The starting design was an antibody Fv set against a MarR family transcriptional regulator from Kribbella.

Target sequence: MFGNLTFALAMVGGSARARVDEVLSEYGIGIRGLGVLAHIAAEPDLSYSALARRSNVTVQTMTASIKTLQNGGFIAPRDPTRAGRAARLLLTPHGARTLAAVDEAVAGMSDTWLSLEAEERGTLAALLGKILRATVERAS

Starting design: VH: EVQLVESGGGLVKPGGSLKLSCAASGFKFSSYIMSWVRQTPEKRLEWVATIFPDGGYKSYPDSVKGRFTISRDNAKNTLYLQMSSLRSEDTAMYYCARGRGSRAYWGQGTLVTVSS VL: DIEMTQSHKFMSTSVGDRVSITCKASQDVDGLLAWYQQKPGQSPKLLLYSVSSRHTGVPDRFTGSGSGTDFTFTISSVNAEDLAVYYCQQSDAGIYTFGGGTKVEIK

In silico complex, binder last:
Amino acid sequence: MFGNLTFALAMVGGSARARVDEVLSEYGIGIRGLGVLAHIAAEPDLSYSALARRSNVTVQTMTASIKTLQNGGFIAPRDPTRAGRAARLLLTPHGARTLAAVDEAVAGMSDTWLSLEAEERGTLAALLGKILRATVERAS
Amino acid sequence: EVQLVESGGGLVKPGGSLKLSCAASGFKFSSYIMSWVRQTPEKRLEWVATIFPDGGYKSYPDSVKGRFTISRDNAKNTLYLQMSSLRSEDTAMYYCARGRGSRAYWGQGTLVTVSS
Amino acid sequence: DIEMTQSHKFMSTSVGDRVSITCKASQDVDGLLAWYQQKPGQSPKLLLYSVSSRHTGVPDRFTGSGSGTDFTFTISSVNAEDLAVYYCQQSDAGIYTFGGGTKVEIK
């Protein structure tokens, strides 16, 4: 069972996702919304279509998500007079605090990774990143 | 044990004002997001306001925005809802809730009736 | 605003029966879907969050499923104490809307 990489990933990934969902539910943000905040924080001038591509959703879905996050006070147009178009987006103080709080809460999930040394965690993260990149290239 | 006790409800005329209070105990009030949720006579549940722990962020649905103000006094462990320009459709049981609604602990409620 | 629709206002059932309540959102709610129970004379109580996660102390007979815009709440074997109104709630981006509620009546 645990020697099978696919099954092991399914089991560990399911446990990790449940913990992330528990944290996210307390902040009123879902995994897609969190991803949008993270992308805006890293690259403030992303277009709606670039955000949609990075989130693997349609531009229509991303537009709805952005409107919901704006209404929730998480993000805002950089220039308040240019809303609704290819408006550039930035995190509000509320959005930035939420992203930071979620990052800290997820990092505090040490029980999941306590059995791994720091070097092993780094190696695992790199391998997961490699798999994730290849998966994105195939799906698109 | 967590306790949330709402007060300040009553009968008020349309266009009037009312301030609700919620006394909190049994937890570190200053660390929690707090909300108000109401239940109409038709038993519909409607979110009314949310305030973050330090009071630095507040949010409201369009139906009450500009008329209702949520506030908190962390030194007194008390949550408030200032309501103004009240309408008959604001008649409801008003609940104080700890948390953002999806994982909230709710009080028992205080009744607000807006009638001529 | 995101609208939450519960198509059935009432459901009549018997002790031991299976009951399923549906909830439809007007847009994808990013998995931020909860179910509340309100017994007569009481405030609402959380049963499920994040679609299917049970709140502490909630019995196994209460389950949730669904994704995107379509969600189902199920009581696998109804008890007499389950006489209540059940509400779905979405909380995407801190903007909360509730379904109209479904009253489960015990014959």

Binder residues carry the prefix H: or L: for the heavy or light chain and are numbered sequentially along each chain; target residues have no prefix. The light chain lay across the target's Gly28–Gly30 loop, with CDR-L1 reaching Arg32 and CDR-L3 resting on the helix around Thr68. On the heavy chain, CDR-H3 met the helix bearing Glu22 and Glu26, while CDR-H2 sat against Gly72, Gly73 and His94. All structures and effects described here were computed, not measured by experiment. Each round mutated the best design so far, called the parent.

In the first round, the binder with H:Y57S and L:A93V was a far weaker predicted hit than the parent. H:Tyr57 had hydrogen-bonded to the Gly72 backbone and leaned on Gly73 and His94, while L:Ala93 had paired backbones with Gly28 and fitted against Thr68 and Leu69. The variant could not be placed reliably. Losing the ring or crowding the alanine's site might have been responsible.

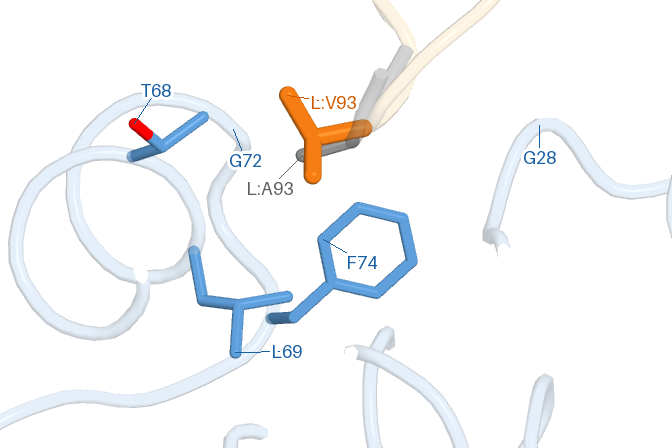
L:A93V near Gly28, Thr68 and Leu69, with the old side chain gray, the new one orange and target residues blue. Throughout, dashed lines are the polar contacts of just the one model drawn; the text follows the consensus of the predictions, so the two can differ.

Relative to the parent, H:G56S with L:D28Q and L:S91F was expected to bind far worse. L:Asp28 had formed a salt bridge with Arg32, which neutral glutamine cannot reproduce. H:Gly56 and L:Ser91 had only grazed the target, though larger residues there might have distorted their loops. No dependable complex emerged to separate these possibilities.

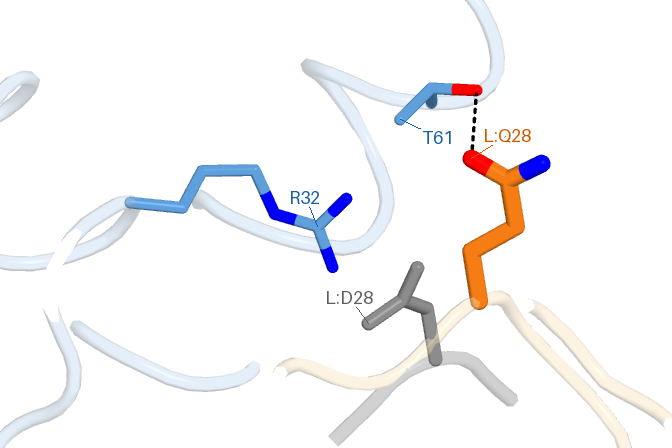
L:D28Q beside Arg32 and Thr61.

According to the prediction, the H:R103N, L:L32Y and L:Y49K variant bound far worse than the parent. H:Arg103 had paired with Glu22 and Glu26, L:Leu32 had covered Gly28 through Gly30, and L:Tyr49 had brushed Glu22 and Ser25. The new arrangement was uncertain, but removing a charge from the acidic helix and forcing a ring against the loop were both plausible costs.

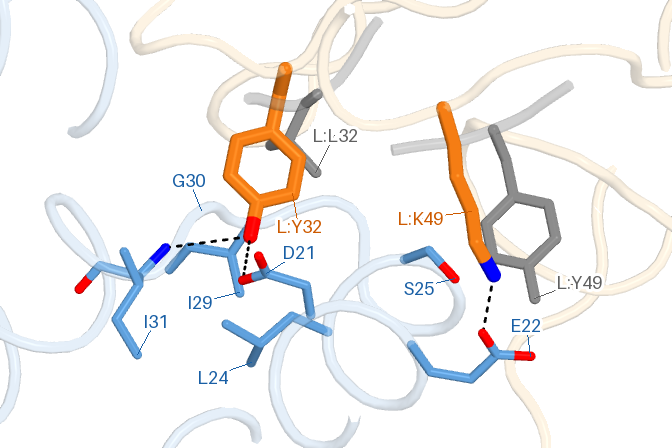
L:L32Y and L:Y49K near Glu22, Ser25, Ile29 and Gly30.

The computed effect of H:F52L with L:D30N on binding was strongly unfavorable. H:Phe52 had rested on His94, and L:Asp30 had hydrogen-bonded to the backbone of Arg32 and Gly33. Backbone amides at the start of a helix welcome a negative charge, so asparagine may have been a poor substitute, although the variant gave no trustworthy structure to check.

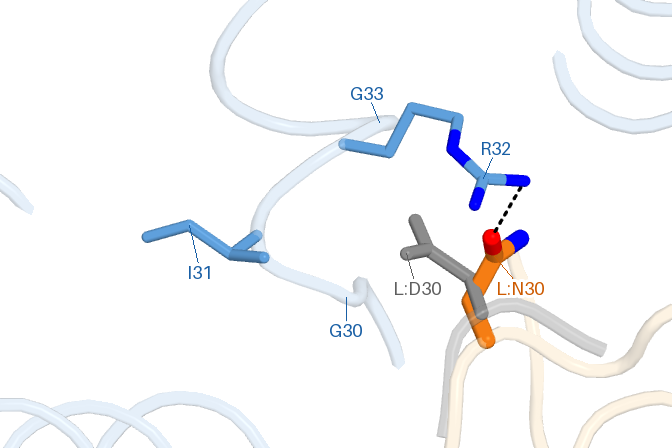
L:D30N beside Gly30, Ile31, Arg32 and Gly33.

In round five, the binder with H:Y57H and L:D92N was a stronger predicted hit than the parent. The smaller histidine ring kept the Gly72 hydrogen bond and the His94 contact, while L:Asn92 sat more loosely at Thr68. L:Asp30 gained a salt bridge to Arg32, although H:Arg103 lost its bridge to Glu22. These mixed changes did not clearly explain the gain. Both mutations were carried forward.

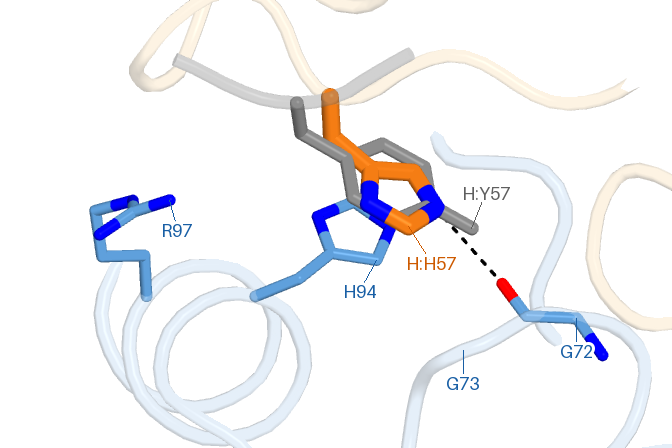
H:Y57H among Gly72, Gly73, His94 and Arg97.

Relative to this new parent, H:F52T with H:K58S and H:R103K was predicted to bind better. H:Lys103 formed a salt bridge with Glu26, which the arginine had by then merely rested against. H:Thr52 kept the His94 contact, joined by H:Ile33 and H:Pro53, while H:His57 left His94 and bonded to the Asn71 backbone. Neither H:Lys58 nor H:Ser58 touched the target steadily. The charge pair may have helped, and all three mutations were kept.

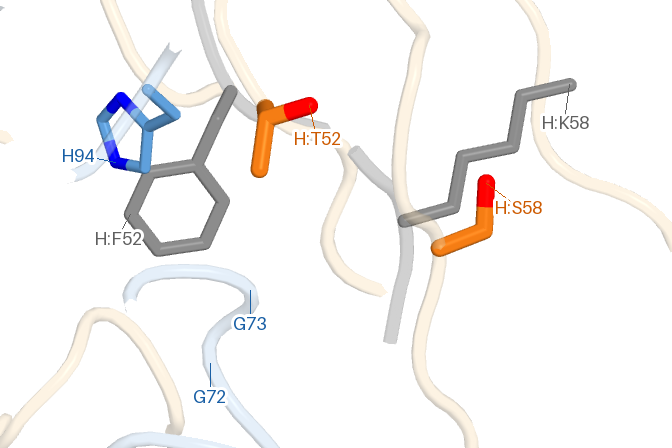
H:F52T and H:K58S near Gly72, Gly73 and His94, with the old binder laid onto the new pose.

As modelled, the H:G101Y and L:L32K variant bound worse than the parent. H:Tyr101 lay against Glu26 through Gly28, which glycine had only skimmed. L:Lys32 gave up leucine's Gly30 contact but hydrogen-bonded to the backbone of Leu24, Tyr27 and Ile29. New contacts need not be a net gain: burying a charge or replacing a flexible glycine may have cost more than they returned.

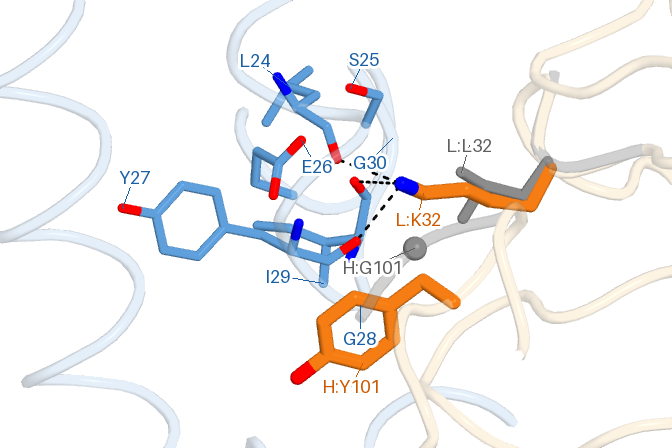
L:L32K and H:G101Y along target residues Leu24 through Gly30.

For H:P53Q, H:K103T and L:N92L together, the predicted effect on binding was very unfavorable. H:Gln53 lost the proline's contact with His94, and the short, neutral H:Thr103 could not maintain the Glu26 salt bridge. L:Leu92 touched Thr68 as asparagine had, which pointed suspicion toward the heavy-chain mutations.

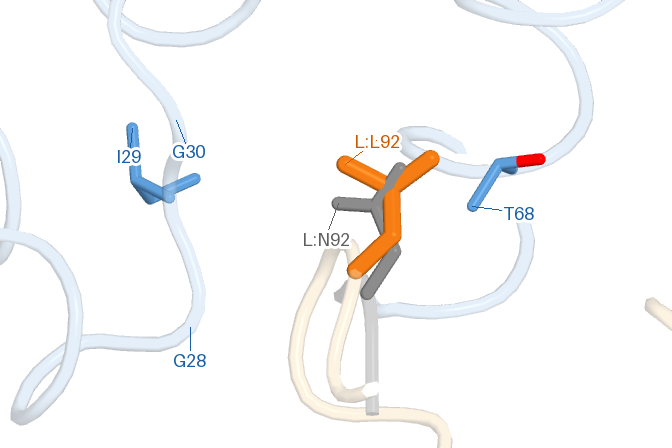
L:N92L near Gly28, Ile29, Gly30 and Thr68.

The binder with H:P53A, H:H57L and H:S102A was a much weaker computed hit than the parent. H:Ala53 fell away from His94. H:Leu57 still met Gly73 but had no polar side-chain atom to keep histidine's bond to Asn71. H:Ala102 grazed Ser25 just as serine had, so the damage probably lay in CDR-H2.

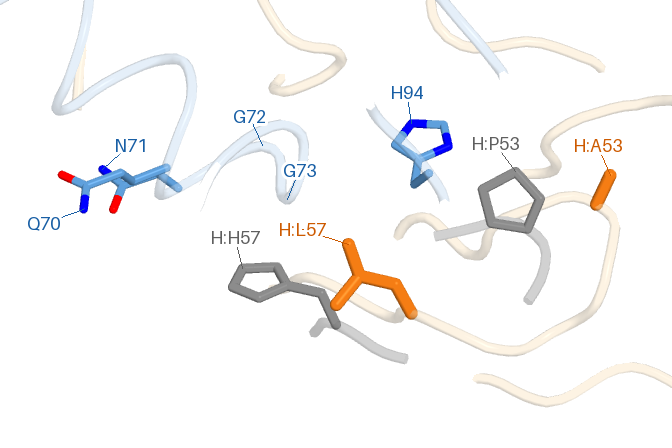
H:H57L and H:P53A near Asn71, Gly73 and His94.

Compared with the parent, round ten's L:Y49K and L:I95E were expected to make binding far worse. The framework residue L:Lys49 traded tyrosine's packing against Ser25 for a salt bridge with Glu26. L:Glu95 traded isoleucine's packing against Asn71 and Gly72 for a hydrogen bond to Asn71. Charged groups must shed water to enter an interface, and these new bonds may not have repaid that cost.

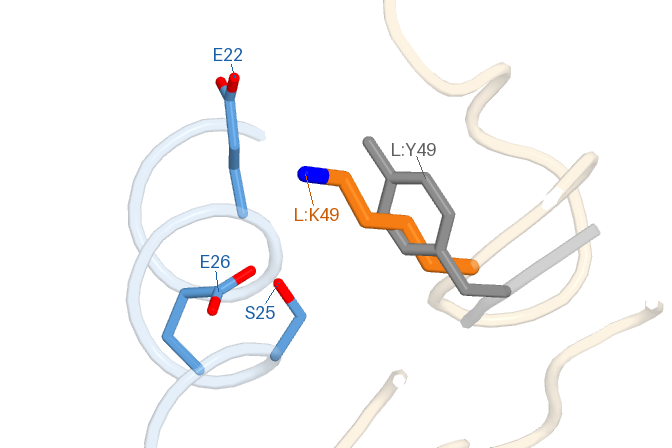
L:Y49K beside Glu22, Ser25 and Glu26.

According to the prediction, the L:D30Q, L:Y49N and L:N92D variant bound much worse than the parent. L:Asp30 had hydrogen-bonded along the backbone from Gly30 to Gly33, whereas glutamine bonded only to Arg32 and Gly33. L:Asn49 scarcely reached Ser25, and L:Asp92 stayed on Thr68. Together with round four, this suggested that the start of the helix preferred a short, charged partner.

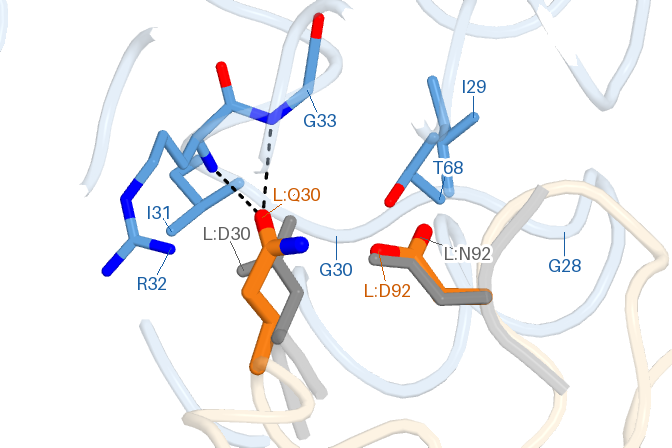
L:D30Q and L:N92D near Gly30, Arg32, Gly33 and Thr68.

The modelled effect of H:S59T with H:G101L on binding was unfavorable. H:Thr59 lost serine's hydrogen bond to the Asn71 backbone, and H:Leu101 found no lasting contact where glycine had skimmed the helix. H:Ile33, H:Thr52 and H:Pro53 left His94 while H:His57 returned to it, suggesting that the added bulk shifted the heavy chain.

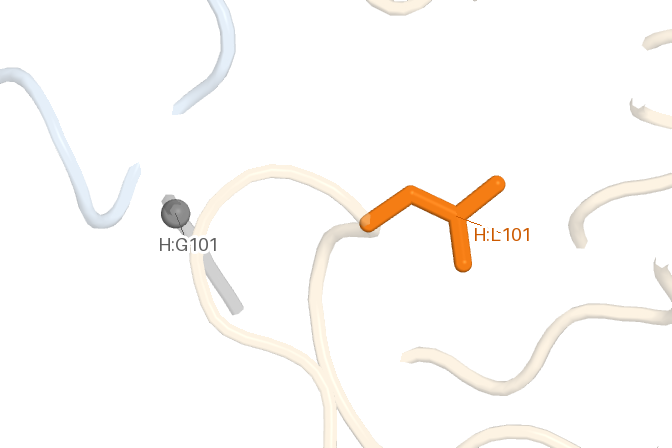
H:G101L, with the old binder laid onto the new pose and no target residue close enough to draw.

The binder with L:L32F and L:A93G was a far weaker predicted hit than the parent. L:Leu32 had fitted against Ile29 and Gly30, and L:Ala93 had touched Thr68 and Phe74 while pairing backbones with Gly28. No reliable placement was found. The rigid phenyl ring may have fitted poorly, and glycine would have removed a packing methyl and loosened CDR-L3.

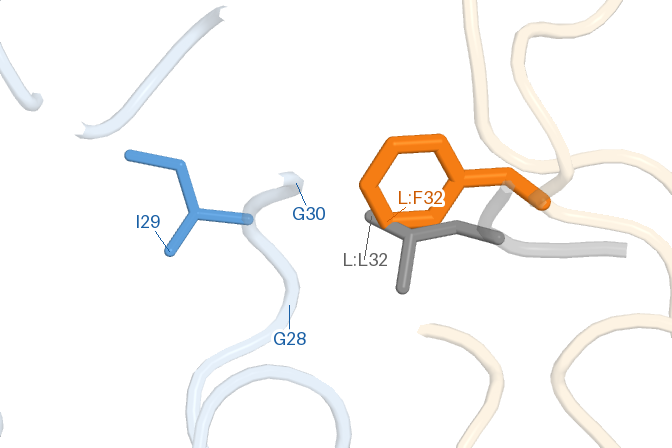
L:L32F beside Gly28, Ile29 and Gly30.

Relative to the parent, L:L32Y with L:Y49N and L:N92T was predicted to bind far worse. The replaced residues had contacted the Ile29–Gly30 pair, Ser25 and Thr68, respectively. As with the earlier aromatic replacements of L:Leu32, the complex could not be modelled with confidence. That recurrence hinted at limited room, although other mutations always accompanied the ring.

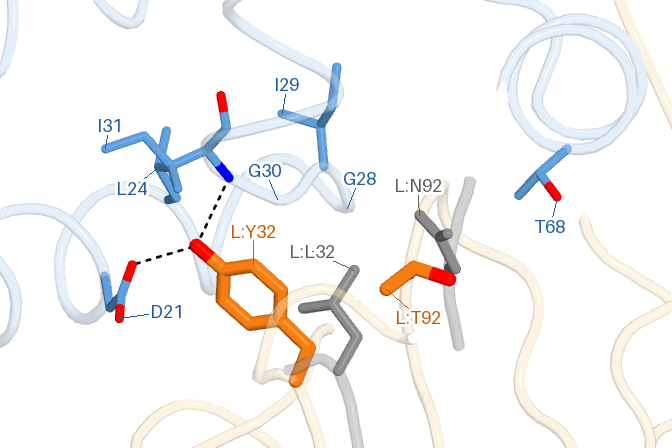
L:L32Y and L:N92T near Leu24, Ile29, Gly30 and Thr68.

In the prediction for round fifteen, the H:P53R, H:H57Y and H:K103R variant bound worse than the parent. H:Arg53 exchanged proline's His94 contact for a hydrogen bond to Tyr27, and H:Tyr57 engaged Gly72 and His94 where histidine had held Asn71. H:Arg103 lay against Ser25 without lysine's salt bridge to Glu26, a plausible contributor to the decline.

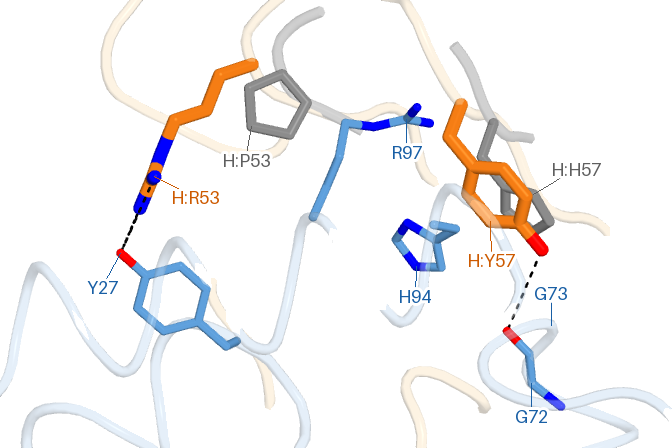
H:H57Y and H:P53R near Tyr27, Gly72 and His94, with the old binder laid onto the new pose.

The computed effect of H:R100L with L:I95L on binding was favorable. H:Arg100 had bonded to the Glu26 backbone and rested on Glu26 and Tyr27, yet its replacement made no steady contact. L:Leu95 preserved the packing against Asn71 and Gly72. Elsewhere, H:Ser102 engaged Glu22 and Ser25, and H:His57 replaced H:Ile33, H:Thr52 and H:Pro53 at His94. Removing the arginine may have let CDR-H3 settle differently along the helix. Both mutations were carried forward.

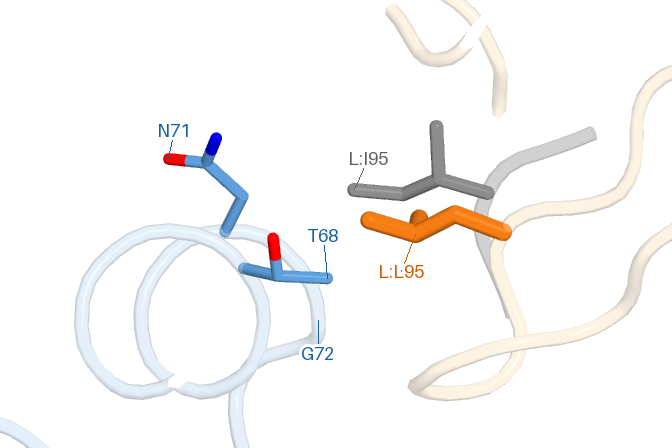
L:I95L beside Thr68, Asn71 and Gly72.

The binder with H:H57T and H:G101Y was a much weaker predicted hit than that parent. H:Thr57 lost histidine's contact with His94. H:Tyr101 pressed on Ser25, which glycine had only brushed, but H:Ser102 lost its packing against Glu22 and its backbone bond to Ser25. The missing ring in CDR-H2 and the extra one in CDR-H3 could each have contributed.

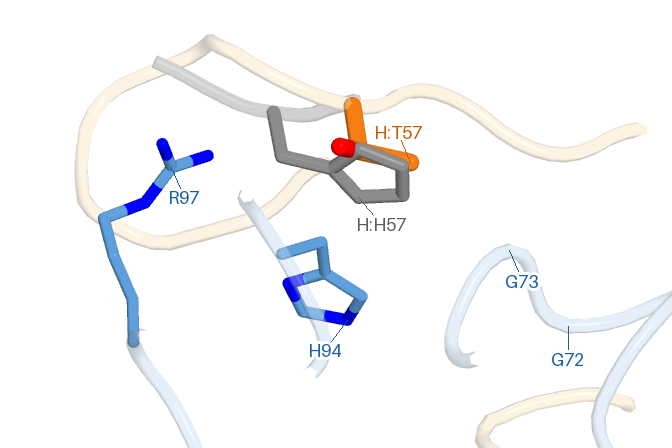
H:H57T near Gly72, Gly73, His94 and Arg97.

The best design overall came from round sixteen and carried H:F52T, H:Y57H, H:K58S, H:R100L, H:R103K, L:D92N and L:I95L. Its interface was modelled with confidence, and it was predicted to bind far better than the starting design.

Final design: VH: EVQLVESGGGLVKPGGSLKLSCAASGFKFSSYIMSWVRQTPEKRLEWVATITPDGGHSSYPDSVKGRFTISRDNAKNTLYLQMSSLRSEDTAMYYCARGLGSKAYWGQGTLVTVSS VL: DIEMTQSHKFMSTSVGDRVSITCKASQDVDGLLAWYQQKPGQSPKLLLYSVSSRHTGVPDRFTGSGSGTDFTFTISSVNAEDLAVYYCQQSNAGLYTFGGGTKVEIK

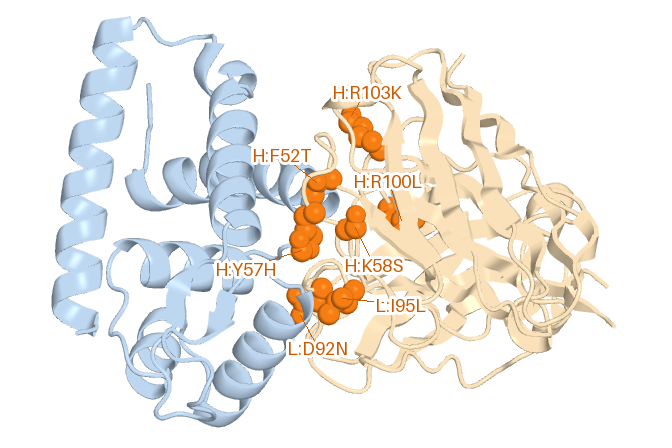
The whole final complex, with the target pale blue, the binder pale orange and the side chains that differ from the start as orange spheres.

Because mutations always came in groups, the preferences at single positions remained inferences. On the light chain, the predictions favored a close fit to the target's exposed backbone: L:Asp30 at the start of the Arg32 helix, L:Asp28 pairing with that arginine, aliphatic L:Leu32 over the Gly28–Gly30 loop, and small L:Ala93 and L:Gly94 bonding backbone to backbone with Gly28. They also favored an aliphatic residue such as L:Leu95 against Asn71 and Gly72, and the retention of L:Tyr49 beside Glu22.

On the heavy chain, the predictions favored a polar ring, preferably H:His57, near His94, and a positive charge, preferably H:Lys103, facing Glu22 and Glu26. Next to that charge, they favored keeping H:Gly101 small and H:Ser102 available for hydrogen bonds to the helix. They disfavored designs that neutralized those CDR-L1 aspartates or H:Lys103, put a ring or lysine in place of L:Leu32, enlarged H:Gly101, or exchanged the packing at L:Tyr49 and L:Leu95 for charge.